Client: Which surface of the target does the binder cover?

Consultant: The target is an AAA family ATPase from Fusobacterium. The binder lies across nonpolar patches on several helices, a glycine-rich loop and the more polar edge of a sheet. All structures and binding effects here are computed predictions rather than measurements.

Client: Here is the target sequence: MLINPYTPGAGMLPEYLAGRDKIIDEAKASIDSLILGYPRRPIIYYGLRGVGKTVLLTYLKNYADSKQVITFNFEIKEKDSFIKDLIAYTNQVIISLSKIEQIKYLFDSVKQSLMNLSLTYSVGEESISIEKKISMGTFEHNFVDLMVNLGKLAREAKRTIVIFLDEIQYAKQDELEGLITAQHKINQEKLPITIIGAGLPRVLVTMSESKTYAERMFLFQPIDSLKYEDVVKAIVNPGKAFNIKYTEEALEEIYNITGGYPFFIQLFCYLISEKYQDITLDIVKENKKVFLEELDKSFFKVRFNKCTKKEQEFMFAMSDCDRLPCTMANVANILGKPLKNISPVRGSLIRKNIIYPTRYGEIDFTVPQFKEFLQRIK

And the starting design, a three-helix minibinder of 66 residues: SLSKLSILTQLAILFLFAGGPSMFSKVRKAQKAFRKAMKAVEAGASPKEIRRLQRKAFFAYLKLFA

Folding the sequences together gives this model.
């Protein structure tokens, strides 16, 4: 078979968004309401790795584009700032709206805010005098100023801006503070600009710690693994056009193996549909090992290999705890080390987004089934 | 059937290319990989080469779920 049914668009577009219908409808309503001048709270999706957050954002971006909304799309990276992309998008907006003479002063305001932010972002560079640095203000102030002026520009141009942020957990502290403060000002002025973002679960804590009012300003929505009914749709519907059949027992076993995680479902079904058309329980069981080998290579080892030996020892200790989430005391006991000796390792793993604090005193993996992976390779 | 597979492949490409030039890096990488695989099919590349490119495109797409 030259075309695998579990590639994107092999079935209907909603099939790899199975189980997300209500979330999608609510986001579409929020975008529609913003266009009509009735902004709702900006949305932050959060969930473990493998749940399909980027796919969801991509779908919503395409919806916004179909409504003539101006979309900014940032994938935040640990080593890079999204501010460079924001500068590039802002310039594109200025060019596309430059024919509207009545708002020329807003173009000048946006250009000045962009210049100030660009200089503030580059402050570690050698070319700026101390006098200029003092007059520029803070990074947060200049970012907020840019966002508010963009919103005013959009309002006067009778346009709407949606900012899609992926991987928010990688944003720097001052970027998070600027984002939250800007959204606060945007809400106060009811500007036609909003944020739809996605990140790992720790984003709830880091945003609240940055500004205490963030919990009231943002709509935080969990994105979980799929329930069995939706897993069946995600498996069966793409295969229908290719005459792929699954027994009920096969579907149940795929659910047990994958835990309902879309990444795992897509990979399993891709691998098995390369060889089989009538998929039974025995076929699923026989192919579990090949699936786990590919999953280890494509999903688990990528993250494990980013870690130092001390970090890997910490992770193995977590996998040996009676349950996850676990406590630092549990990990310390298993390693035979004082808490003070392993605290820096915990901090490093949180910064790498391998683990996250779930609640007071507990930690868990951001990667589903990582415990089982660690137990396979120890 | 080949015509049915071609239509489904075209729908996949349309979905990935929707939304214009302003797109996430992971999505752009997946789109590029699918275009390369599609060009190889159109050029009559060997079945082995086509399978290799299609597999590479699938794993680039799979990262959108990561």
């Amino acid at each position: 078979m030259l075309i695998n049914p579990y590639t994107p668009g092999a079935g209907m577009l909603p099939e790899y968004l199975a189980g997300r219908d209500k979330i999608i409808d609510e986001a579409k309503a929020s975008i529609d309401s913003l266009i009509l001048g009735y902004p709702r709270r900006p949305i932050i999706y959060y969930g473990l790795r493998g749940v399909g957050k980027t796919v969801l954002l991509t779908y919503l971006k395409n919806y916004a584009d179909s409504k003539q909304v101006i979309t900014f799309n940032f994938e935040i990276k640990e080593k890079d700032s999204f501010i460079k992309d924001l500068i590039a998008y802002t310039n594109q907006v200025i060019i596309s709206l430059s024919k509207i003479e009545q708002i020329k002063y807003l173009f000048d305001s946006v250009k000045q805010s962009l210049m100030n932010l660009s200089l503030t972002y580059s402050v570690g560079e050698e070319s700026i005098s101390i006098e200029k640095k003092i007059s520029m203000g803070t990074f947060e102030h200049n970012f907020v100023d840019l966002m508010v002026n963009l919103g005013k520009l959009a309002r006067e141009a009778k346009r709407t801006i949606v900012i899609f942020l992926d991987e928010i957990q990688y944003a720097k502290q001052d970027e998070l503070e600027g984002l939250i403060t800007a959204q606060h000002k945007i809400n106060q002025e009811k500007l036609p600009i909003t944020i739809i973002g996605a990140g790992l679960p720790r984003v709830l804590v880091t945003m609240s710690e940055s500004k205490t009012y963030a919990e009231r300003m943002f709509l935080f929505q969990p994105i979980d693994s799929l329930k069995y009914e939706d897993v069946v749709k995600a498996i069966v519907n793409p295969g229908k056009a290719f005459n792929i059949k699954y027994t009920e027992e096969a579907l149940e076993e795929i659910y047990n193996i994958t835990g309902g995680y879309p990444f795992f479902i897509q990979l399993f079904c891709y691998l098995i549909s390369e060889k089989y058309q009538d998929i039974t329980l025995d076929i699923v069981k026989e192919n579990k090992k090949v699936f786990l080998e590919e999953l280890d290579k494509s999903f688990f080892k990528v993250r494990f290999n980013k870690c130092t030996k001390k970090e890997q020892e910490f992770m193995f200790a977590m996998s040996d705890c009676d349950r996850l989430p676990c406590t630092m005391a549990n990990v310390a006991n298993i390693l035979g080390k004082p808490l003070k000796n392993i605290s820096p390792v915990r901090g490093s793993l949180i910064r790498k987004n391998i683990i996250y604090p779930t609640r007071y005193g507990e930690i868990d993996f951001t990667v589903p089934q990582f415990k089982e992976f660690l137990q396979r390779i120890k | 059937s080949l015509s049915k597979l071609s239509i489904l492949t075209q729908l996949a490409i349309l979905f990935l290319f929707a939304g214009g030039p302003s797109m996430f890096s992971k999505v752009r990488k997946a789109q590029k990989a699918f275009r390369k695989a599609m060009k190889a099919v159109e050029a009559g590349a060997s079945p082995k080469e086509i399978r290799r490119l299609q597999r590479k495109a699938f794993f680039a797409y799979l990262k959108l779920f990561a």

What does M23H do, in the binder's loop between helices 1 and 2?

Consultant: Predicted affinity is about the same. Methionine rests against target T58 and K61, whereas histidine only grazes target N73 and Y89. The methionine's contacts seem to contribute little in this pose. The start remains the incumbent, the best design so far and the base for the next swap.

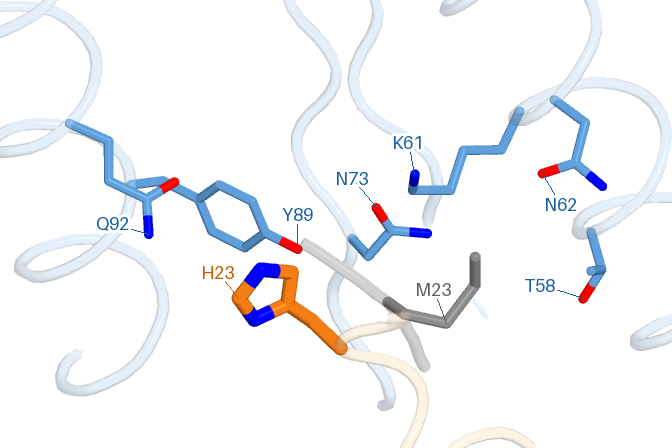
M23H near target T58, K61, N73 and Y89, with the old side chain gray, the new one orange and target residues blue. Only one of the repeated predictions is pictured each time, with dashes for its possible hydrogen bonds; the text counts only contacts that most of the models share.

Client: And L62M, in helix 3?

Consultant: Predicted binding is weaker. Leucine sits against target F263 and L267. Methionine keeps both and adds target Q266, but the pose shifts, and binder S22 and F34 lose target Y89 and P8, respectively. A compact, branched side chain probably fits this patch better than a long, flexible one. Leucine stays.

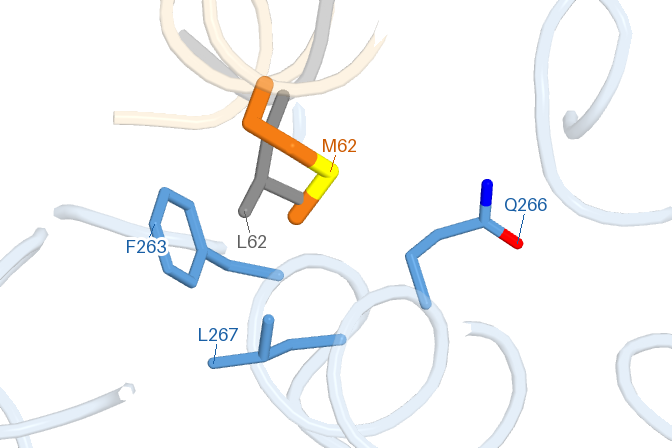
L62M beside target F263, Q266 and L267.

Client: What about R55K, on the same helix?

Consultant: There is little change in predicted affinity. Arginine forms a salt bridge with target E294, while lysine merely brushes target Y270. Either that bridge is worth little, or a new backbone hydrogen bond from binder S22 to target Y89 compensates. The incumbent keeps arginine.

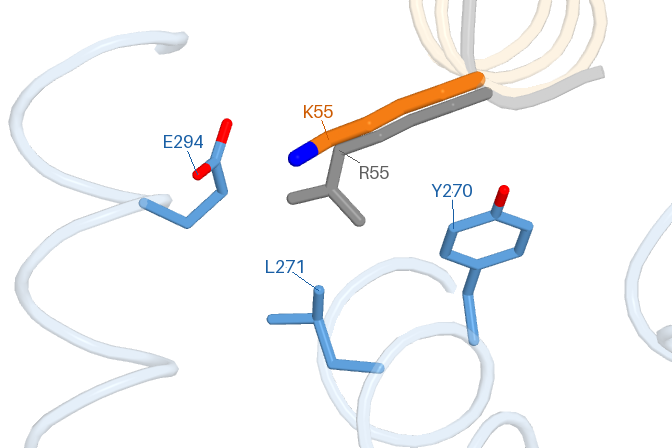
R55K with target Y270, L271 and E294.

Client: How does T9I in helix 1 fare?

Consultant: Predicted binding holds roughly level. Neither threonine nor isoleucine touches the target steadily, so the extra nonpolar surface presumably has no partner there. The swap is not carried forward.

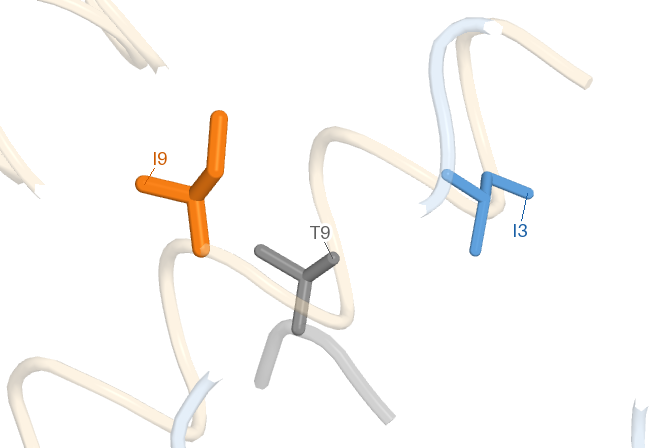
T9I shown with target I3.

Client: What happens with F65Y, at the end of helix 3?

Consultant: Predicted affinity increases, and this design becomes the incumbent. Both rings nestle among target G52, V55, P262, F263 and Q266, and the backbone keeps its hydrogen bonds to target G50 and G52. The pose shifts, bringing binder F17 against target I87 and the backbone of binder G20 into a hydrogen bond with target Q92. Tyrosine adds a polar hydroxyl while preserving the aromatic fit. Its local contacts don't explain the gain, which may come from the repositioning.

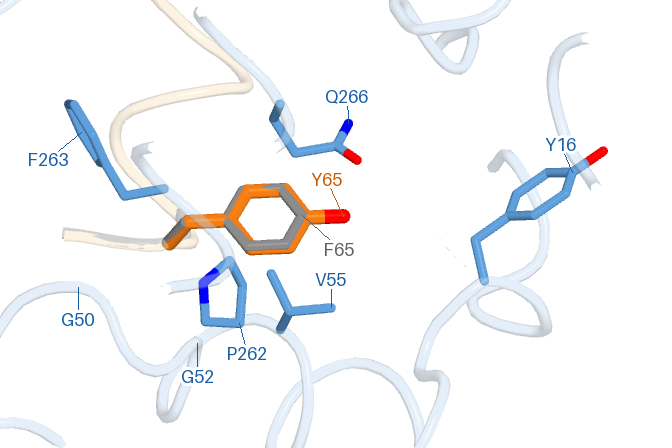
F65Y among target Y16, G50, G52, V55, P262, F263 and Q266.

Client: And Q10Y+Q54F, in helices 1 and 3?

Consultant: Together they decrease predicted affinity. Binder Q10 has no steady partner, and tyrosine there reaches target S118. Binder Q54 hydrogen-bonds to the backbone of target L2, which phenylalanine cannot do; it leans on target I3 instead. Binder F17 also loses target I87. The new packing may not repay those losses, but neither swap can be blamed alone. Both are dropped.

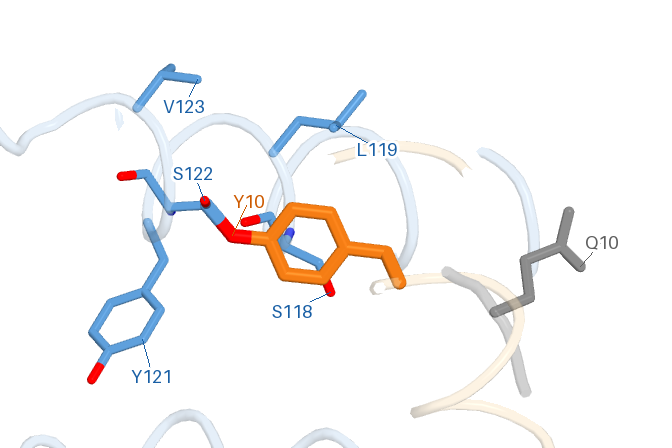
Q10Y near target S118, L119 and Y121, with the old binder laid onto the new pose.

Client: What about F24N+A66D, in the loop before helix 2 and at the binder's C-terminus?

Consultant: Predicted binding is stronger, and both swaps join the incumbent. Phenylalanine lies against target L57, N73, F74, F164 and D166. Asparagine trades that packing for a backbone-to-backbone hydrogen bond with target N73 and a hydrogen bond to target D166. At the terminus, aspartate retains alanine's contact with target F263, adds target F299 and forms a salt bridge with target R303. The pose also shifts, setting binder I7, L8 and L11 against target F242. Both polar residues find plausible partners, though this design cannot divide the credit.

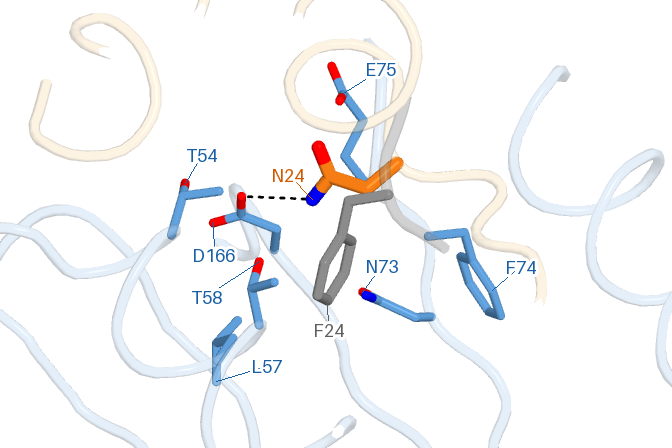
F24N with target L57, N73, F74, E75 and D166.

Client: What does M23H do on this incumbent?

Consultant: Here it increases predicted affinity, so it is kept. In this pose, methionine lies by target D85, A88 and Y89, its backbone paired with target N73. Histidine preserves that pairing and settles against the rings of target F74 and Y89. Elsewhere, binder R55 gains a salt bridge with target E274. The same swap is neutral on the starting design, which suggests that histidine helps only when the loop is placed to present it to those aromatic neighbours.

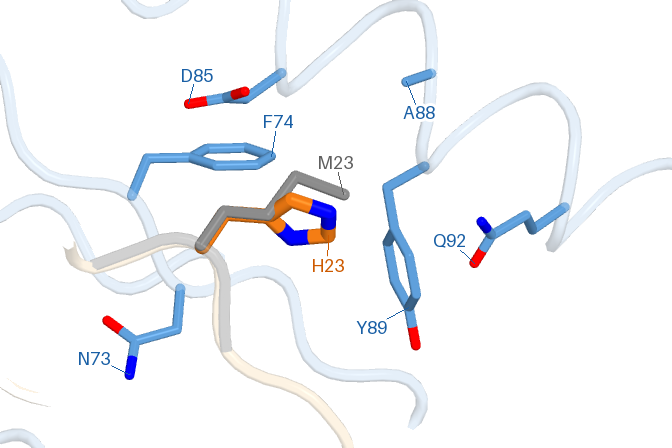
M23H with target N73, F74, D85, A88 and Y89.

Client: And N24F, putting phenylalanine back?

Consultant: Predicted affinity decreases. The ring recovers its packing around target L57, F74 and F164, but asparagine's hydrogen bonds to target N73 and D166 disappear. The pose moves, taking binder L8 off target F242 and binder F15 off target V55 and T58. With position 24 changed alone, the likely lesson is that well-placed hydrogen bonds serve this sheet edge better than nonpolar bulk. Asparagine stays.

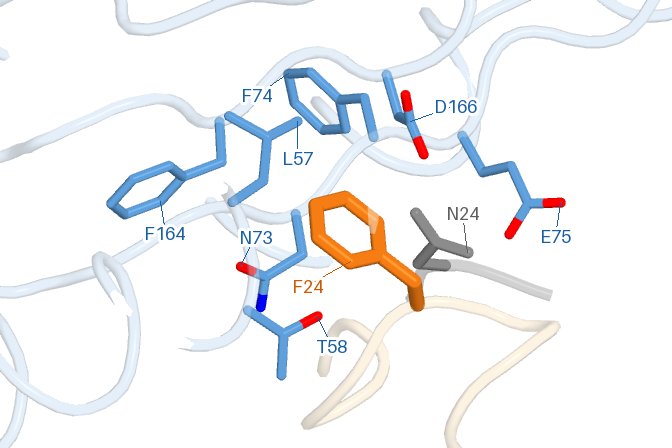
N24F among target L57, N73, F74, F164 and D166.

Client: How about S25P, at the start of helix 2?

Consultant: That leaves predicted binding essentially unchanged. Serine hydrogen-bonds to target E75 through backbone and side chain, whereas proline, lacking those donors, simply rests against it. Binder K26 loses hydrogen bonds to target T54 and E75 but gains a salt bridge with the latter. That bridge, and proline's ease in a helix's first turn, may offset the losses. The incumbent stands.

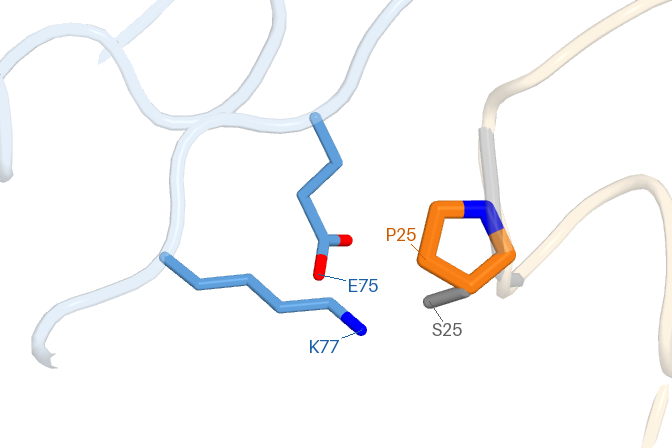
S25P beside target E75 and K77.

Client: What comes of L14S+F58I, in helices 1 and 3?

Consultant: Predicted binding is far weaker, and neither is kept. Binder L14 touches target P8, while serine finds no steady partner. Binder F58 spans target L267 and Y270, but isoleucine reaches only Y270. Shrinking side chains at separate nonpolar patches probably leaves both poorly covered, although each swap's share of the loss is unknown.

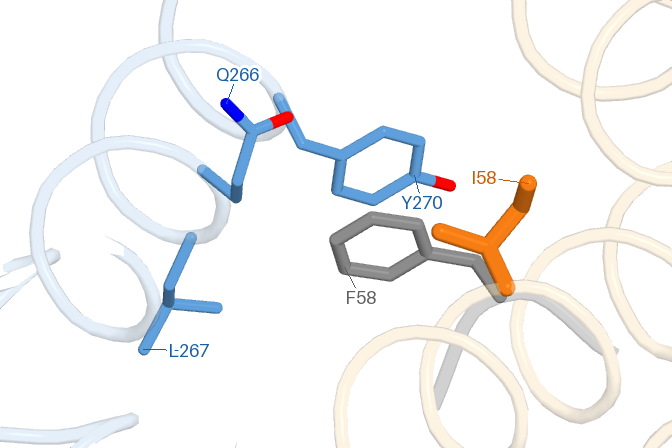
F58I with target Q266, L267 and Y270.

Client: And I7V, in helix 1?

Consultant: Predicted affinity hardly moves. Valine maintains isoleucine's contact with target F242 and also meets target A241, so either branched nonpolar residue appears adequate. The incumbent retains isoleucine.

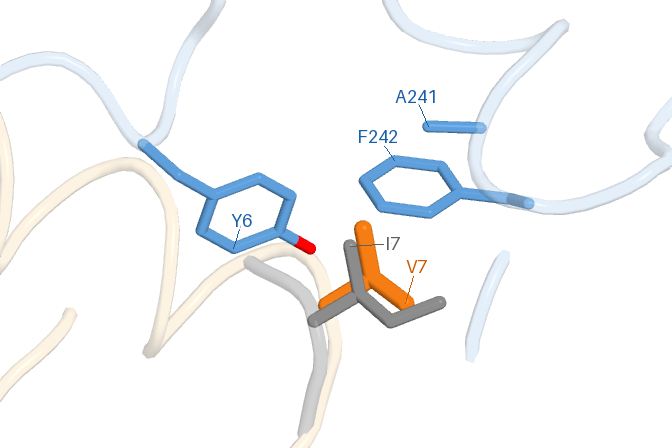
I7V near target Y6, A241 and F242.

Client: What about N24Q, in the loop before helix 2?

Consultant: Predicted affinity decreases sharply, so the swap is dropped. Glutamine still hydrogen-bonds to target D166 and touches target E75, and it adds target T54, but the backbone pairing with target N73 is gone. As with phenylalanine, the pose shifts, binder L8 leaves target F242, and binder F15 leaves target V55 and T58. The amide is the same, so length is the likely problem: an extra methylene may push the loop out of register with the target strand.

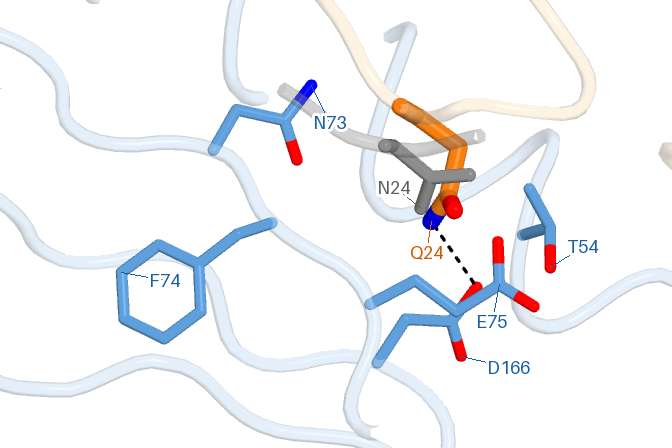
N24Q with target T54, N73, F74, E75 and D166.

Client: Which design ranks best overall?

Consultant: The one carrying M23H+F24N+F65Y+A66D, with far stronger predicted binding than the start and a confidently modelled interface. Its sequence is: SLSKLSILTQLAILFLFAGGPSHNSKVRKAQKAFRKAMKAVEAGASPKEIRRLQRKAFFAYLKLYD

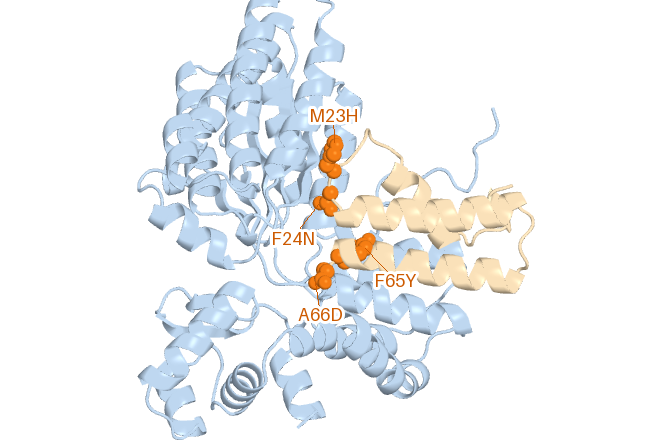
The whole final complex, with the target pale blue, the binder pale orange and side chains that differ from the start as orange spheres.

Client: So what does this target want from a binder?

Consultant: The predictions favor a binder loop whose backbone pairs with target N73. Binder position 24 does best with asparagine, short and able to hydrogen-bond to target D166. In that setting, histidine at 23 suits target F74 and Y89, while binder K26 supplies a positive charge for target D166 and E167.

At the binder's C-terminus, they favor tyrosine at 65, beside the target's glycine-rich loop. Aspartate at 66 complements target R303, though its separate contribution is untested. Nonpolar binder residues carry much of the rest: I7, L8 and L11 on target F242, L14 on target P8, F15 near target V55, and F58, F59 and L62 around target L267.

The modelled binder tolerates V7, I9, P25 and K55 without benefit. The predictions argue against glutamine or phenylalanine at 24, methionine at 62, adding aromatic rings at 10 and 54 together, and shrinking 14 and 58 together.